Target: a bacterial nitrate reductase molybdenum cofactor assembly chaperone.

Target sequence: MIGKGSRMKHLDHYWHLAELFAYPTADFGETVQQVQTLLDERYPRAGAELRPFTEFVATASLVTLEELYLRTFDVQAVTTLDIGYVLFGDDYKRGKLLVHLNREHQEAGNDCGNELADHLPNVLRLLAKMGKADLRQELVEKIVAPALGKIIGEFDPHKLQQKNQVYQKHHKTLLEQPTGYGVIYRHPLLAVYRTLQEDFRIKEPPEVAPTTADFRQTVGSEMKLEADEP

Starting minibinder sequence: GREATHRIASELIEFAEEQLAETDDWEIKMRAARSLRHLRFTRKYIENADRPDSPLRDVYIEGDDIVVVMNGSVMDVDIGFLLRLRQ

Predicted structure:
């Protein structure tokens, strides 16, 4: 018995892509290199996007990698990996997304760990295990790809410079600007986006400058039972 | 100081963990999870402050923030939500 498309499509590489955004440990360089090898073989365009990150990680100390992660995603961050927050903020729409994602994680047997259901690594692991192909396609089209596009947009050099200037004025101190920190994680984010484009036929370019208005319709379409909501 | 900040960060970590386990309010969950993430990193840097390769230069509380001063940067960790919720 051979089904077309969805039954022969193996998405386990999204489990490995999720590893790119884990908090770094001593073996992070090996993990990233394994993902690089996978992408070079199966998704050459995504592999090309990832290469600068892989090279940076190969020579960086663990302390440097930890600082880079924190300054990119967690504390006074360039952006966040909480894709529901990226689209909706702390709005009730994010709450509804979290309820839906929690159900899907439970059905897939996923453990979200210390993060909520819409944290990017958790969502990528969900894509690897979801059995509902139509729902998976809709999740990528309406949530993951639009959120990633907005996240990637935060690495624009002009926006990074503005964030640093506001920070320096707020603290009234002179700060050295870290060389390379502002752009390093753009590479694995683009690699994931290119992989999604190939697997799910996402045509939008990754560098669209997103607004919250652009993403409000996505939740409404996905949850048709909420027609006429404000 | 490091000792006072470590104590407060540890207390707020425990409180946030309780909220995540006990509440059905998604707004509280979302905000507690974000604060918990930042507080765990703050505690880690304080606990490792005496290592030769430590990037930590100073840490203190100012208003509703824990201020973490690192080599080349200053990070603000907002604790106001948890402080108000705990009241």
């Amino acid at each position: 018995m051979i089904g077309k498309g969805s039954r022969m499509k193996h998405l386990d590489h999204y489990w490995h892509l999720a590893e790119l955004f884990a908090y770094p440990t001593a073996d992070f360089g090996e993990t990233v290199q394994q993902v690089q090898t996978l992408l070079d073989e199966r998704y050459p365009r995504a592999g090309a996007e990832l290469r600068p990150f892989t090279e940076f990680v190969a020579t960086a100390s663990l302390v440097t990698l930890e600082e880079l992660y924190l300054r990119t995603f967690d504390v006074q961050a360039v952006t966040t990996l909480d894709i529901g927050y990226v689209l909706f903020g702390d709005d009730y729409k994010r709450g509804k997304l979290l309820v839906h994602l929690n159900r899907e994680h439970q059905e897939a047997g996923n453990d979200c760990g210390n993060e909520l259901a819409d944290h990017l690594p958790n969502v990528l692991r969900l894509l690897a295990k979801m059995g509902k192909a139509d729902l998976r396609q809709e999740l990528v089209e309406k949530i993951v790809a639009p959120a990633l596009g907005k996240i990637i947009g935060e690495f624009d050099p002009h926006k990074l410079q503005q964030k640093n200037q506001v920070y320096q004025k707020h603290h009234k101190t002179l700060l050295e600007q870290p060389t390379g920190y502002g752009v390093i994680y753009r590479h694995p984010l683009l690699a994931v986006y290119r992989t999604l484009q190939e697997d799910f036929r996402i045509k939008e370019p990754p560098e669209v400058a997103p607004t919250t208005a652009d993403f409000r319709q996505t939740v409404g379409s996905e949850m048709k039972l909420e027609a006429d909501e404000p | 100081g490091r000792e006072a900040t470590h104590r407060i960060a540890s207390e707020l970590i425990e409180f946030a963990e309780e909220q995540l386990a006990e509440t059905d309010d998604w707004e509280i969950k979302m905000r507690a999870a974000r604060s918990l993430r930042h507080l765990r990193f703050t505690r880690k840097y304080i606990e490792n402050a005496d290592r030769p390769d430590s990037p930590l230069r100073d840490v203190y509380i100012e208003g509703d923030d824990i201020v973490v001063v690192m080599n080349g940067s200053v990070m603000d960790v907002d604790i106001g939500f948890l402080l108000r919720l705990r009241q």

All structures and binding changes described here were predicted by computation, and none was measured.

## Step 1: Arg34Tyr

The starting design served as the first reference. Binder Arg34, on helix 2, formed a salt bridge with target Asp90 while lying near the like charge of target Arg94. The predicted binding outlook for Arg34Tyr was negative, and the swap was dropped.

The tyrosine found no steady partner. Elsewhere, binder Lys44 reached target Tyr23 and binder Arg51 paired with target Glu66, while binder Pro55 left target Val63. Losing the arginine's salt bridge probably cost more than relieving the repulsion returned.

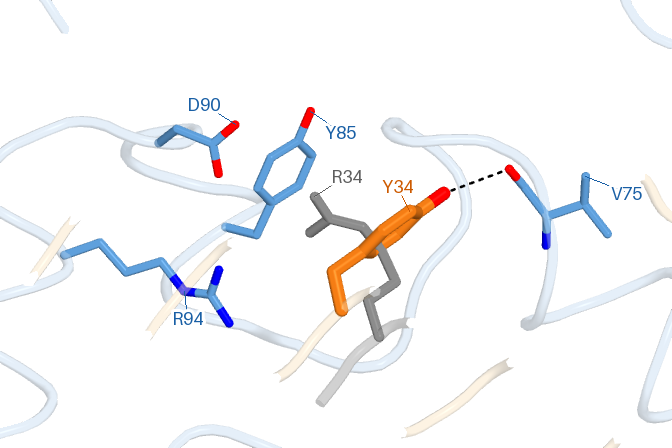
Arg34Tyr, with the old side chain in gray, the new one in orange, and target Val75, Tyr85, Asp90 and Arg94 in blue. Here and below, any dashes link polar atoms that lie close in one sampled model; the text goes by what most predictions agree on, which may be fewer bonds.

## Step 2: Asp53Thr

Asp53, in a binder loop, rested against target Val63. The modelled effect of Asp53Thr on binding was strongly negative, so the reference stood.

The variant could not be placed reliably on the target. The Val63 contact alone did not explain so large a loss, though aspartate often helps shape loops and may have done so here.

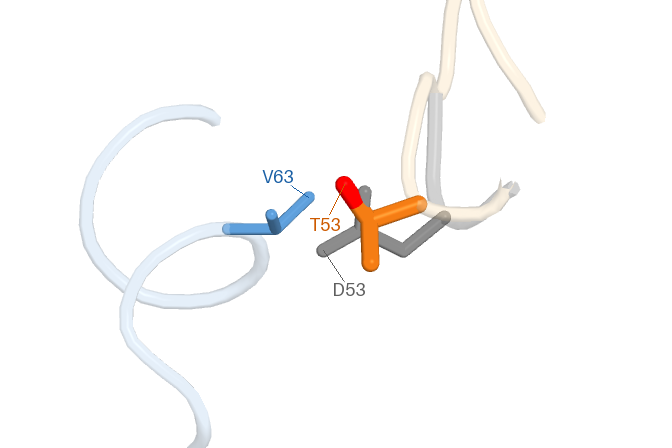
Asp53Thr laid onto the earlier design's pose, beside target Val63.

## Step 3: Tyr45Glu

Binder Tyr45, on helix 2, leaned on target Leu70. With Tyr45Glu present, the binder's hold was expected to loosen, and the swap was set aside.

Glutamate made no lasting contact, and binder Phe41 lost touch with target Asp74. A carboxylate was probably a poor fit beside a leucine and near the target's acidic Glu66 and Glu67.

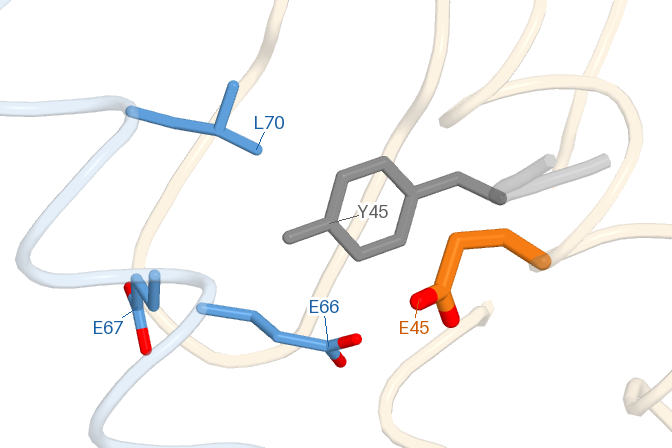
Tyr45Glu with target Glu66, Glu67 and Leu70.

## Step 4: Arg37Leu

Binder Arg37, on helix 2, lay against target Asp74 and formed salt bridges with target Asp82 and Glu115. The thing to know about Arg37Leu was that it greatly weakened the predicted interaction. The reference was unchanged.

No dependable bound arrangement emerged. Leucine likely left this cluster of target carboxylates without its countercharge.

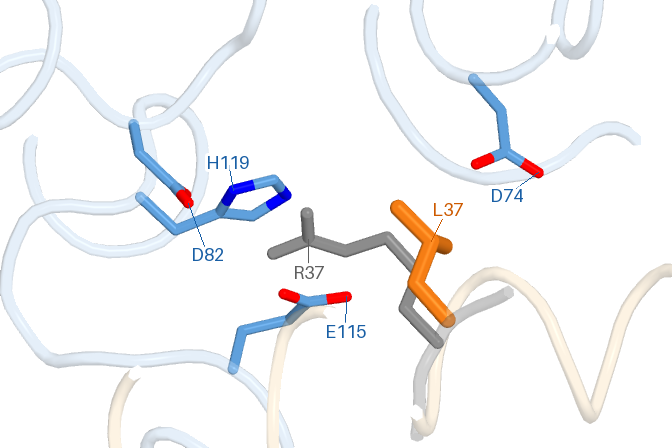
Arg37Leu with target Asp74, Asp82, Glu115 and His119.

## Step 5: Val77Ile

Binder Val77, on strand 3, only grazed target Val75. What Val77Ile did to this binder was leave its computed affinity about the same, and valine stayed.

Isoleucine had no steady target contact, although binder Asp76 now met target His171. The position seemed too peripheral for an extra methyl group to matter.

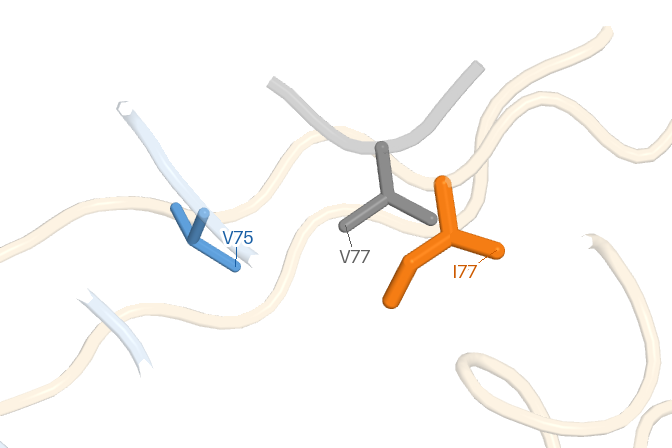
Val77Ile with target Val75.

## Step 6: Lys29Tyr

Binder Lys29, on helix 2, made only glancing contact with target Leu116. The Lys29Tyr variant was one to drop, predicted to bind far worse.

Its position on the target was uncertain. A bulky ring or the lost positive charge might have been responsible, but the faint original contact did not account for the result.

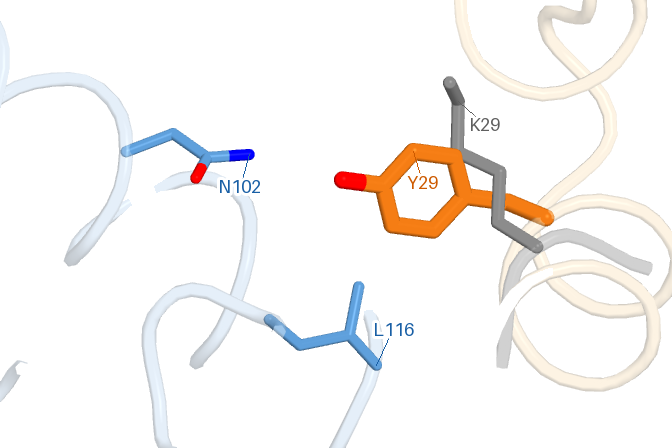
Lys29Tyr with target Asn102 and Leu116.

## Step 7: Arg37Trp

This swap put a large aromatic side chain in place of binder Arg37, the helix 2 residue facing target Asp74, Asp82 and Glu115. The computed binding outlook for Arg37Trp was strongly negative, and arginine was retained.

The variant yielded no convincing complex. As with leucine, nonpolar bulk apparently could not stand in for charge pairing.

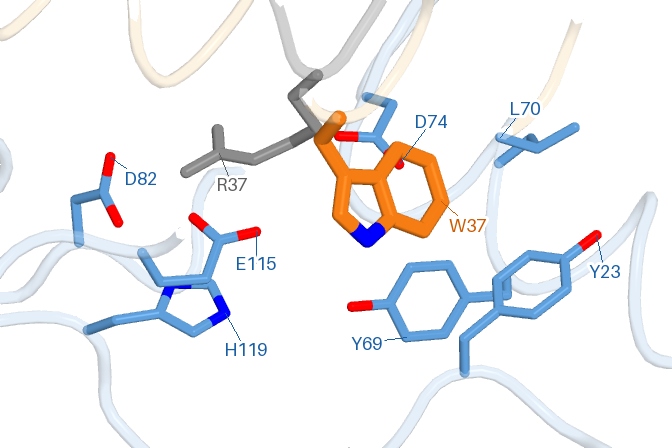
Arg37Trp among target residues including Tyr23, Asp74, Asp82 and Glu115.

## Step 8: Met75Gln

Binder Met75, on strand 3, sat against target Val75. The predicted effect of Met75Gln on binding was roughly neutral, and the reference kept its methionine.

Glutamine brushed target Asp74 and Tyr167 instead. In this pose, methionine's modest contact seemed replaceable by a neutral side chain of similar length.

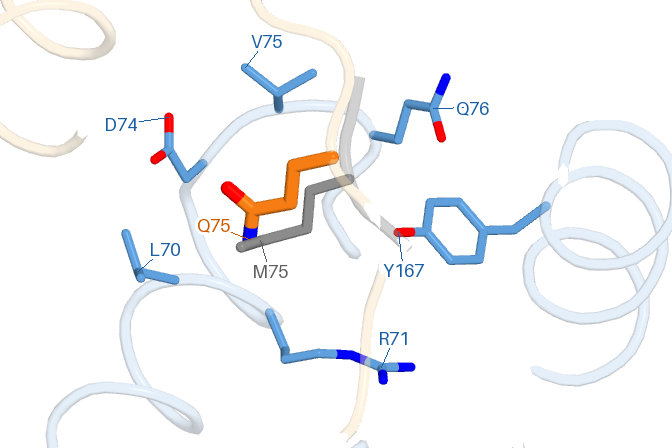
Met75Gln with nearby target residues including Asp74, Val75 and Tyr167.

## Step 9: Tyr45Leu

Binder Tyr45, the helix 2 neighbor of target Leu70, was exchanged for a smaller aliphatic residue. Provided Tyr45Leu was present, the binder's hold was predicted to tighten greatly. This variant became the reference.

Leucine itself only skimmed target Val63, but the binder shifted. Its Ala33 gained contact with target Asn114, its Arg34 paired with target Glu115, and its Arg37 met target Tyr23. Binder Met30 withdrew from target Asp90, Arg94 and Leu98. The gain probably came from this reseating: removing the ring may have let helix 2 settle differently, without the charge that glutamate had brought.

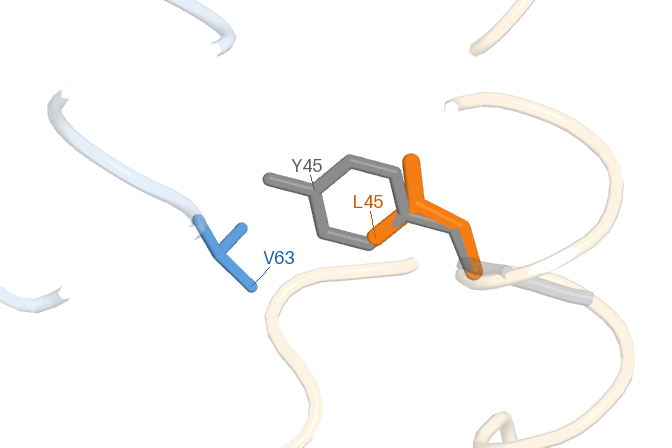
Tyr45Leu beside target Val63, with the old binder laid onto the new pose.

## Step 10: Lys44Tyr

In the Leu45 reference, binder Lys44 on helix 2 formed a salt bridge with target Glu66. The main point about Lys44Tyr was that it sharply weakened the modelled interaction, so it was not kept.

Tyrosine contacted target Val63 and Glu67 and hydrogen-bonded to the latter. The binder moved, however, breaking the hydrogen bonds from its Val74 backbone to target Tyr167 and from its Asp76 to target His171. The new contacts apparently could not repay the lost salt bridge and the disturbance of strand 3.

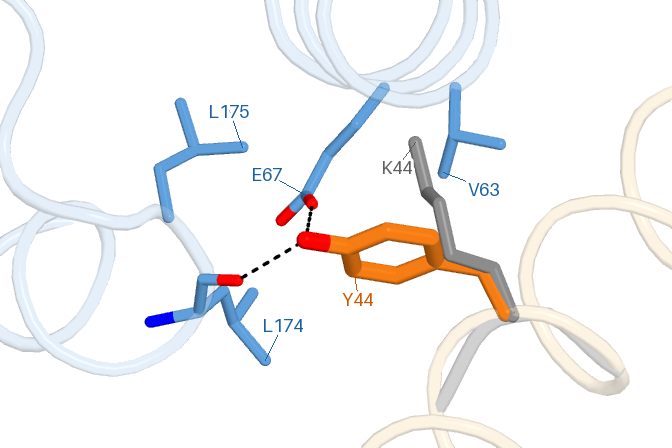
Lys44Tyr with target Val63, Glu67, Leu174 and Leu175, the old binder laid onto the new pose.

## Step 11: Lys44His

Histidine next replaced the same binder lysine, the partner of target Glu66. Here is what Lys44His did: it lowered predicted affinity by a wide margin, leaving the reference in place.

Histidine still touched target Glu66 but formed no salt bridge, and the binder adopted a different pose. Both swaps at this position suggested a need for lysine's positive charge and flexible reach.

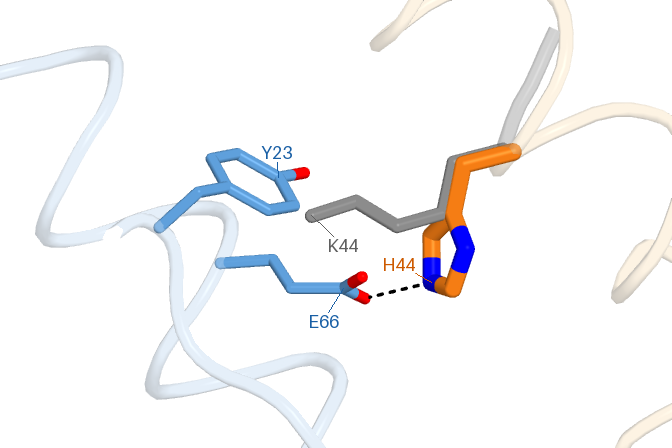
Lys44His with target Tyr23 and Glu66, the old binder overlaid on the new pose.

## Step 12: Phe41Tyr

Binder Phe41, on helix 2, nestled against Val63, Glu66, Glu67 and Leu70 of a target helix. The Phe41Tyr variant was a discard, computed to bind much worse.

Tyrosine kept target Leu70 and reached target Tyr23 but gave up the other contacts. A hydroxyl needs both room and a hydrogen-bond partner, and it probably displaced the ring from its seat.

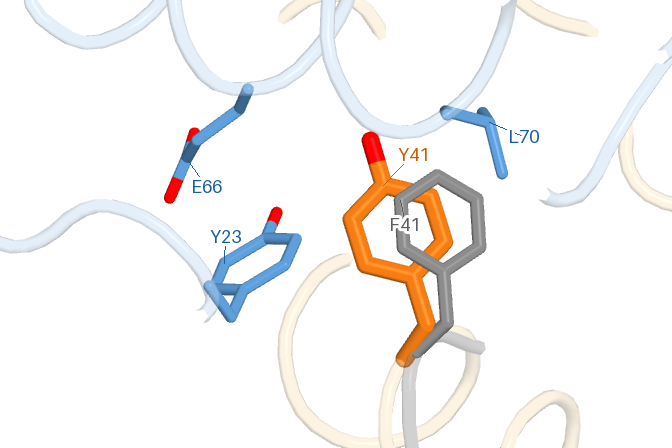
Phe41Tyr with target Tyr23, Glu66 and Leu70, the old binder laid onto the new pose.

## Step 13: Arg37Asp

In the current reference, binder Arg37 lay along target Tyr23 and bridged to target Asp74 and Glu115. For Arg37Asp, the modelled binding outlook was sharply negative, and the swap was rejected.

No reliable placement was found. Reversing the charge likely turned attraction to the acidic patch into repulsion.

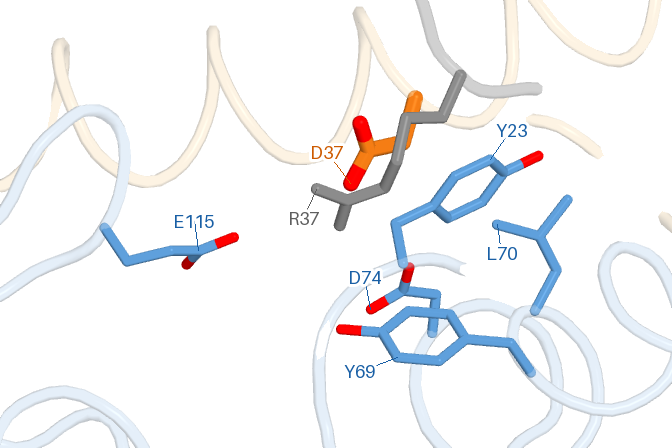
Arg37Asp with target residues including Tyr23, Asp74 and Glu115.

## Step 14: Met75Asp

Since the shift in step 9, binder Met75 on strand 3 had spanned target Leu70, Arg71 and Val75. The effect of Met75Asp on predicted binding was heavily negative, so methionine stayed.

The binder sat differently, with the aspartate just brushing target Asp74. A short, charged side chain probably could not cover that largely nonpolar surface, and the nearby target acid may have repelled it.

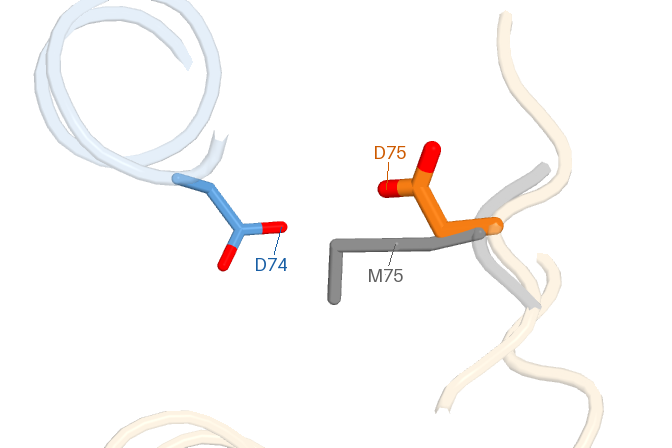
Met75Asp beside target Asp74, with the old binder overlaid on the new pose.

## Step 15: Met75Val

This swap kept binder position 75 hydrophobic but shortened the side chain lying across target Leu70, Arg71 and Val75. With Met75Val in place, the binder's hold was expected to loosen greatly, and the reference stood.

Valine retained only target Val75. As the pose slid, binder Trp26 met target Leu98 and Val99, and binder Met30 traded target Leu116 for Arg94. Binder Ala33 lost target Asn114, and binder Arg34 lost a salt bridge to target Asp82. Length seemed to matter here, consistent with the tolerance of glutamine, although that swap was made in the earlier pose.

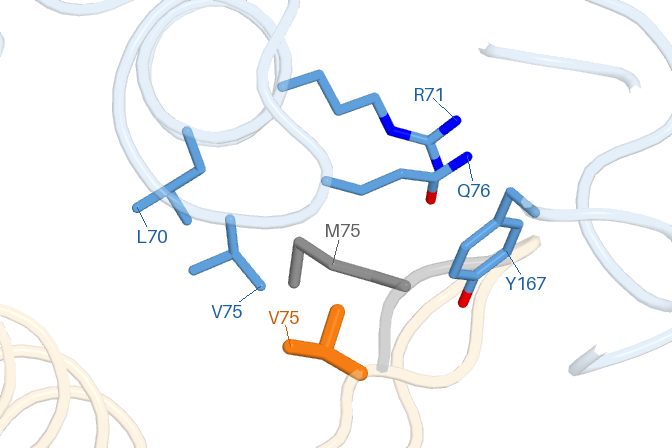
Met75Val with target residues including Leu70, Arg71 and Val75.

## Step 16: Trp26Lys

Binder Trp26, on helix 2, lightly touched target Gly113 and Leu116. The thing to note about Trp26Lys was that it strengthened the predicted interaction. It joined Tyr45Leu in a new reference.

Lysine made only faint contact with target Asn102 and Leu116, so direct contacts did not explain the gain. A flexible, charged residue may have suited this edge better than a large ring with little to cover.

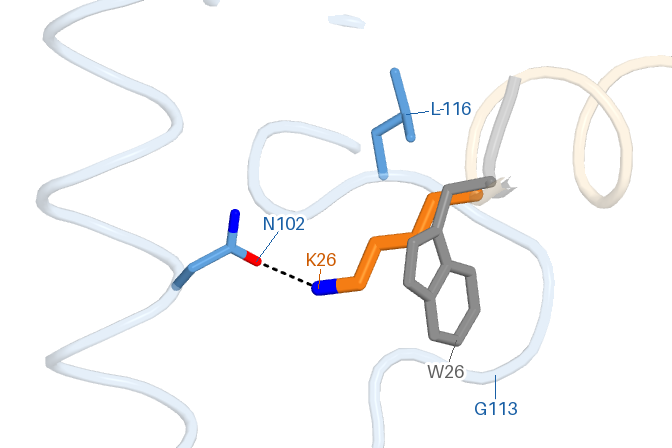
Trp26Lys with target Asn102, Gly113 and Leu116.

## Step 17: Arg37Val

With Lys26 and Leu45 in the binder, its Arg37 rested on target Tyr23 and paired with target Glu115. What Arg37Val did was cut computed affinity steeply, and it was not carried forward.

Valine scarcely reached target Asp82, and the binder took up another pose. As with leucine, tryptophan and aspartate, the likely cause was the loss of a long, positively charged side chain.

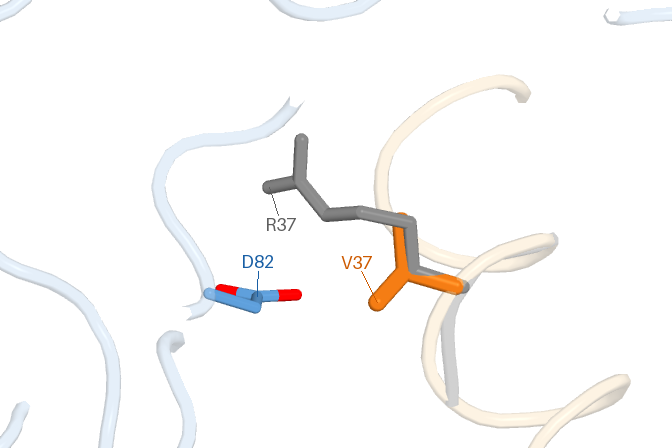
Arg37Val beside target Asp82, with the old binder laid onto the new pose.

## Final design

The best design carried Tyr45Leu and Trp26Lys and was predicted to bind far better than the start, with a confidently modelled interface.

Final sequence: GREATHRIASELIEFAEEQLAETDDKEIKMRAARSLRHLRFTRKLIENADRPDSPLRDVYIEGDDIVVVMNGSVMDVDIGFLLRLRQ

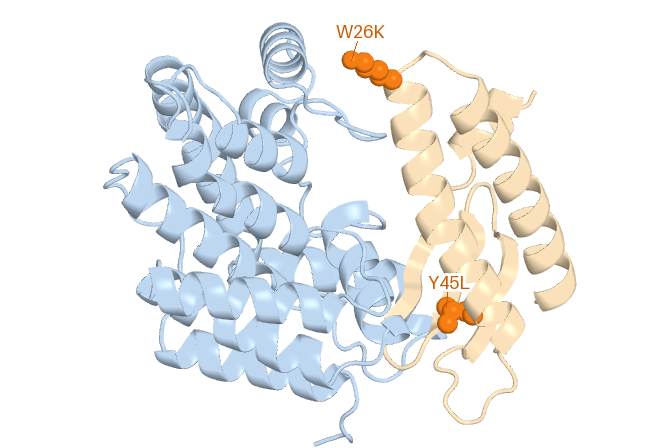
The whole final complex, with the target in pale blue, the binder in pale orange, and the side chains from Trp26Lys and Tyr45Leu as orange spheres.

## What the predictions favored

The predictions favored long, positive side chains on binder helix 2, facing the target's acids. Binder Arg37 paired with target Glu115 and tolerated none of the replacements tried. Binder Arg34 bridged to target Asp82 and Glu115, and binder Lys44 to target Glu66.

They also favored close nonpolar contact around target Leu70: phenylalanine at binder position 41, and a long, uncharged residue such as methionine at 75. Strand 3 added hydrogen bonds, from the binder's Val74 backbone to target Tyr167 and from its Asp76 to target Gln76 and His171, though neither position was varied. At the margins, leucine at binder position 45 and lysine at 26 were preferred over large aromatics despite making little contact.

The changes to avoid, by these predictions, were removing the positive charge at binder positions 34, 37 or 44, adding a hydroxyl at 41, shortening 75, and placing an acid at 37, 45 or 75. Binder Lys29 and Asp53 also seemed best left alone, since sparse contact did not make the swaps tried there safe.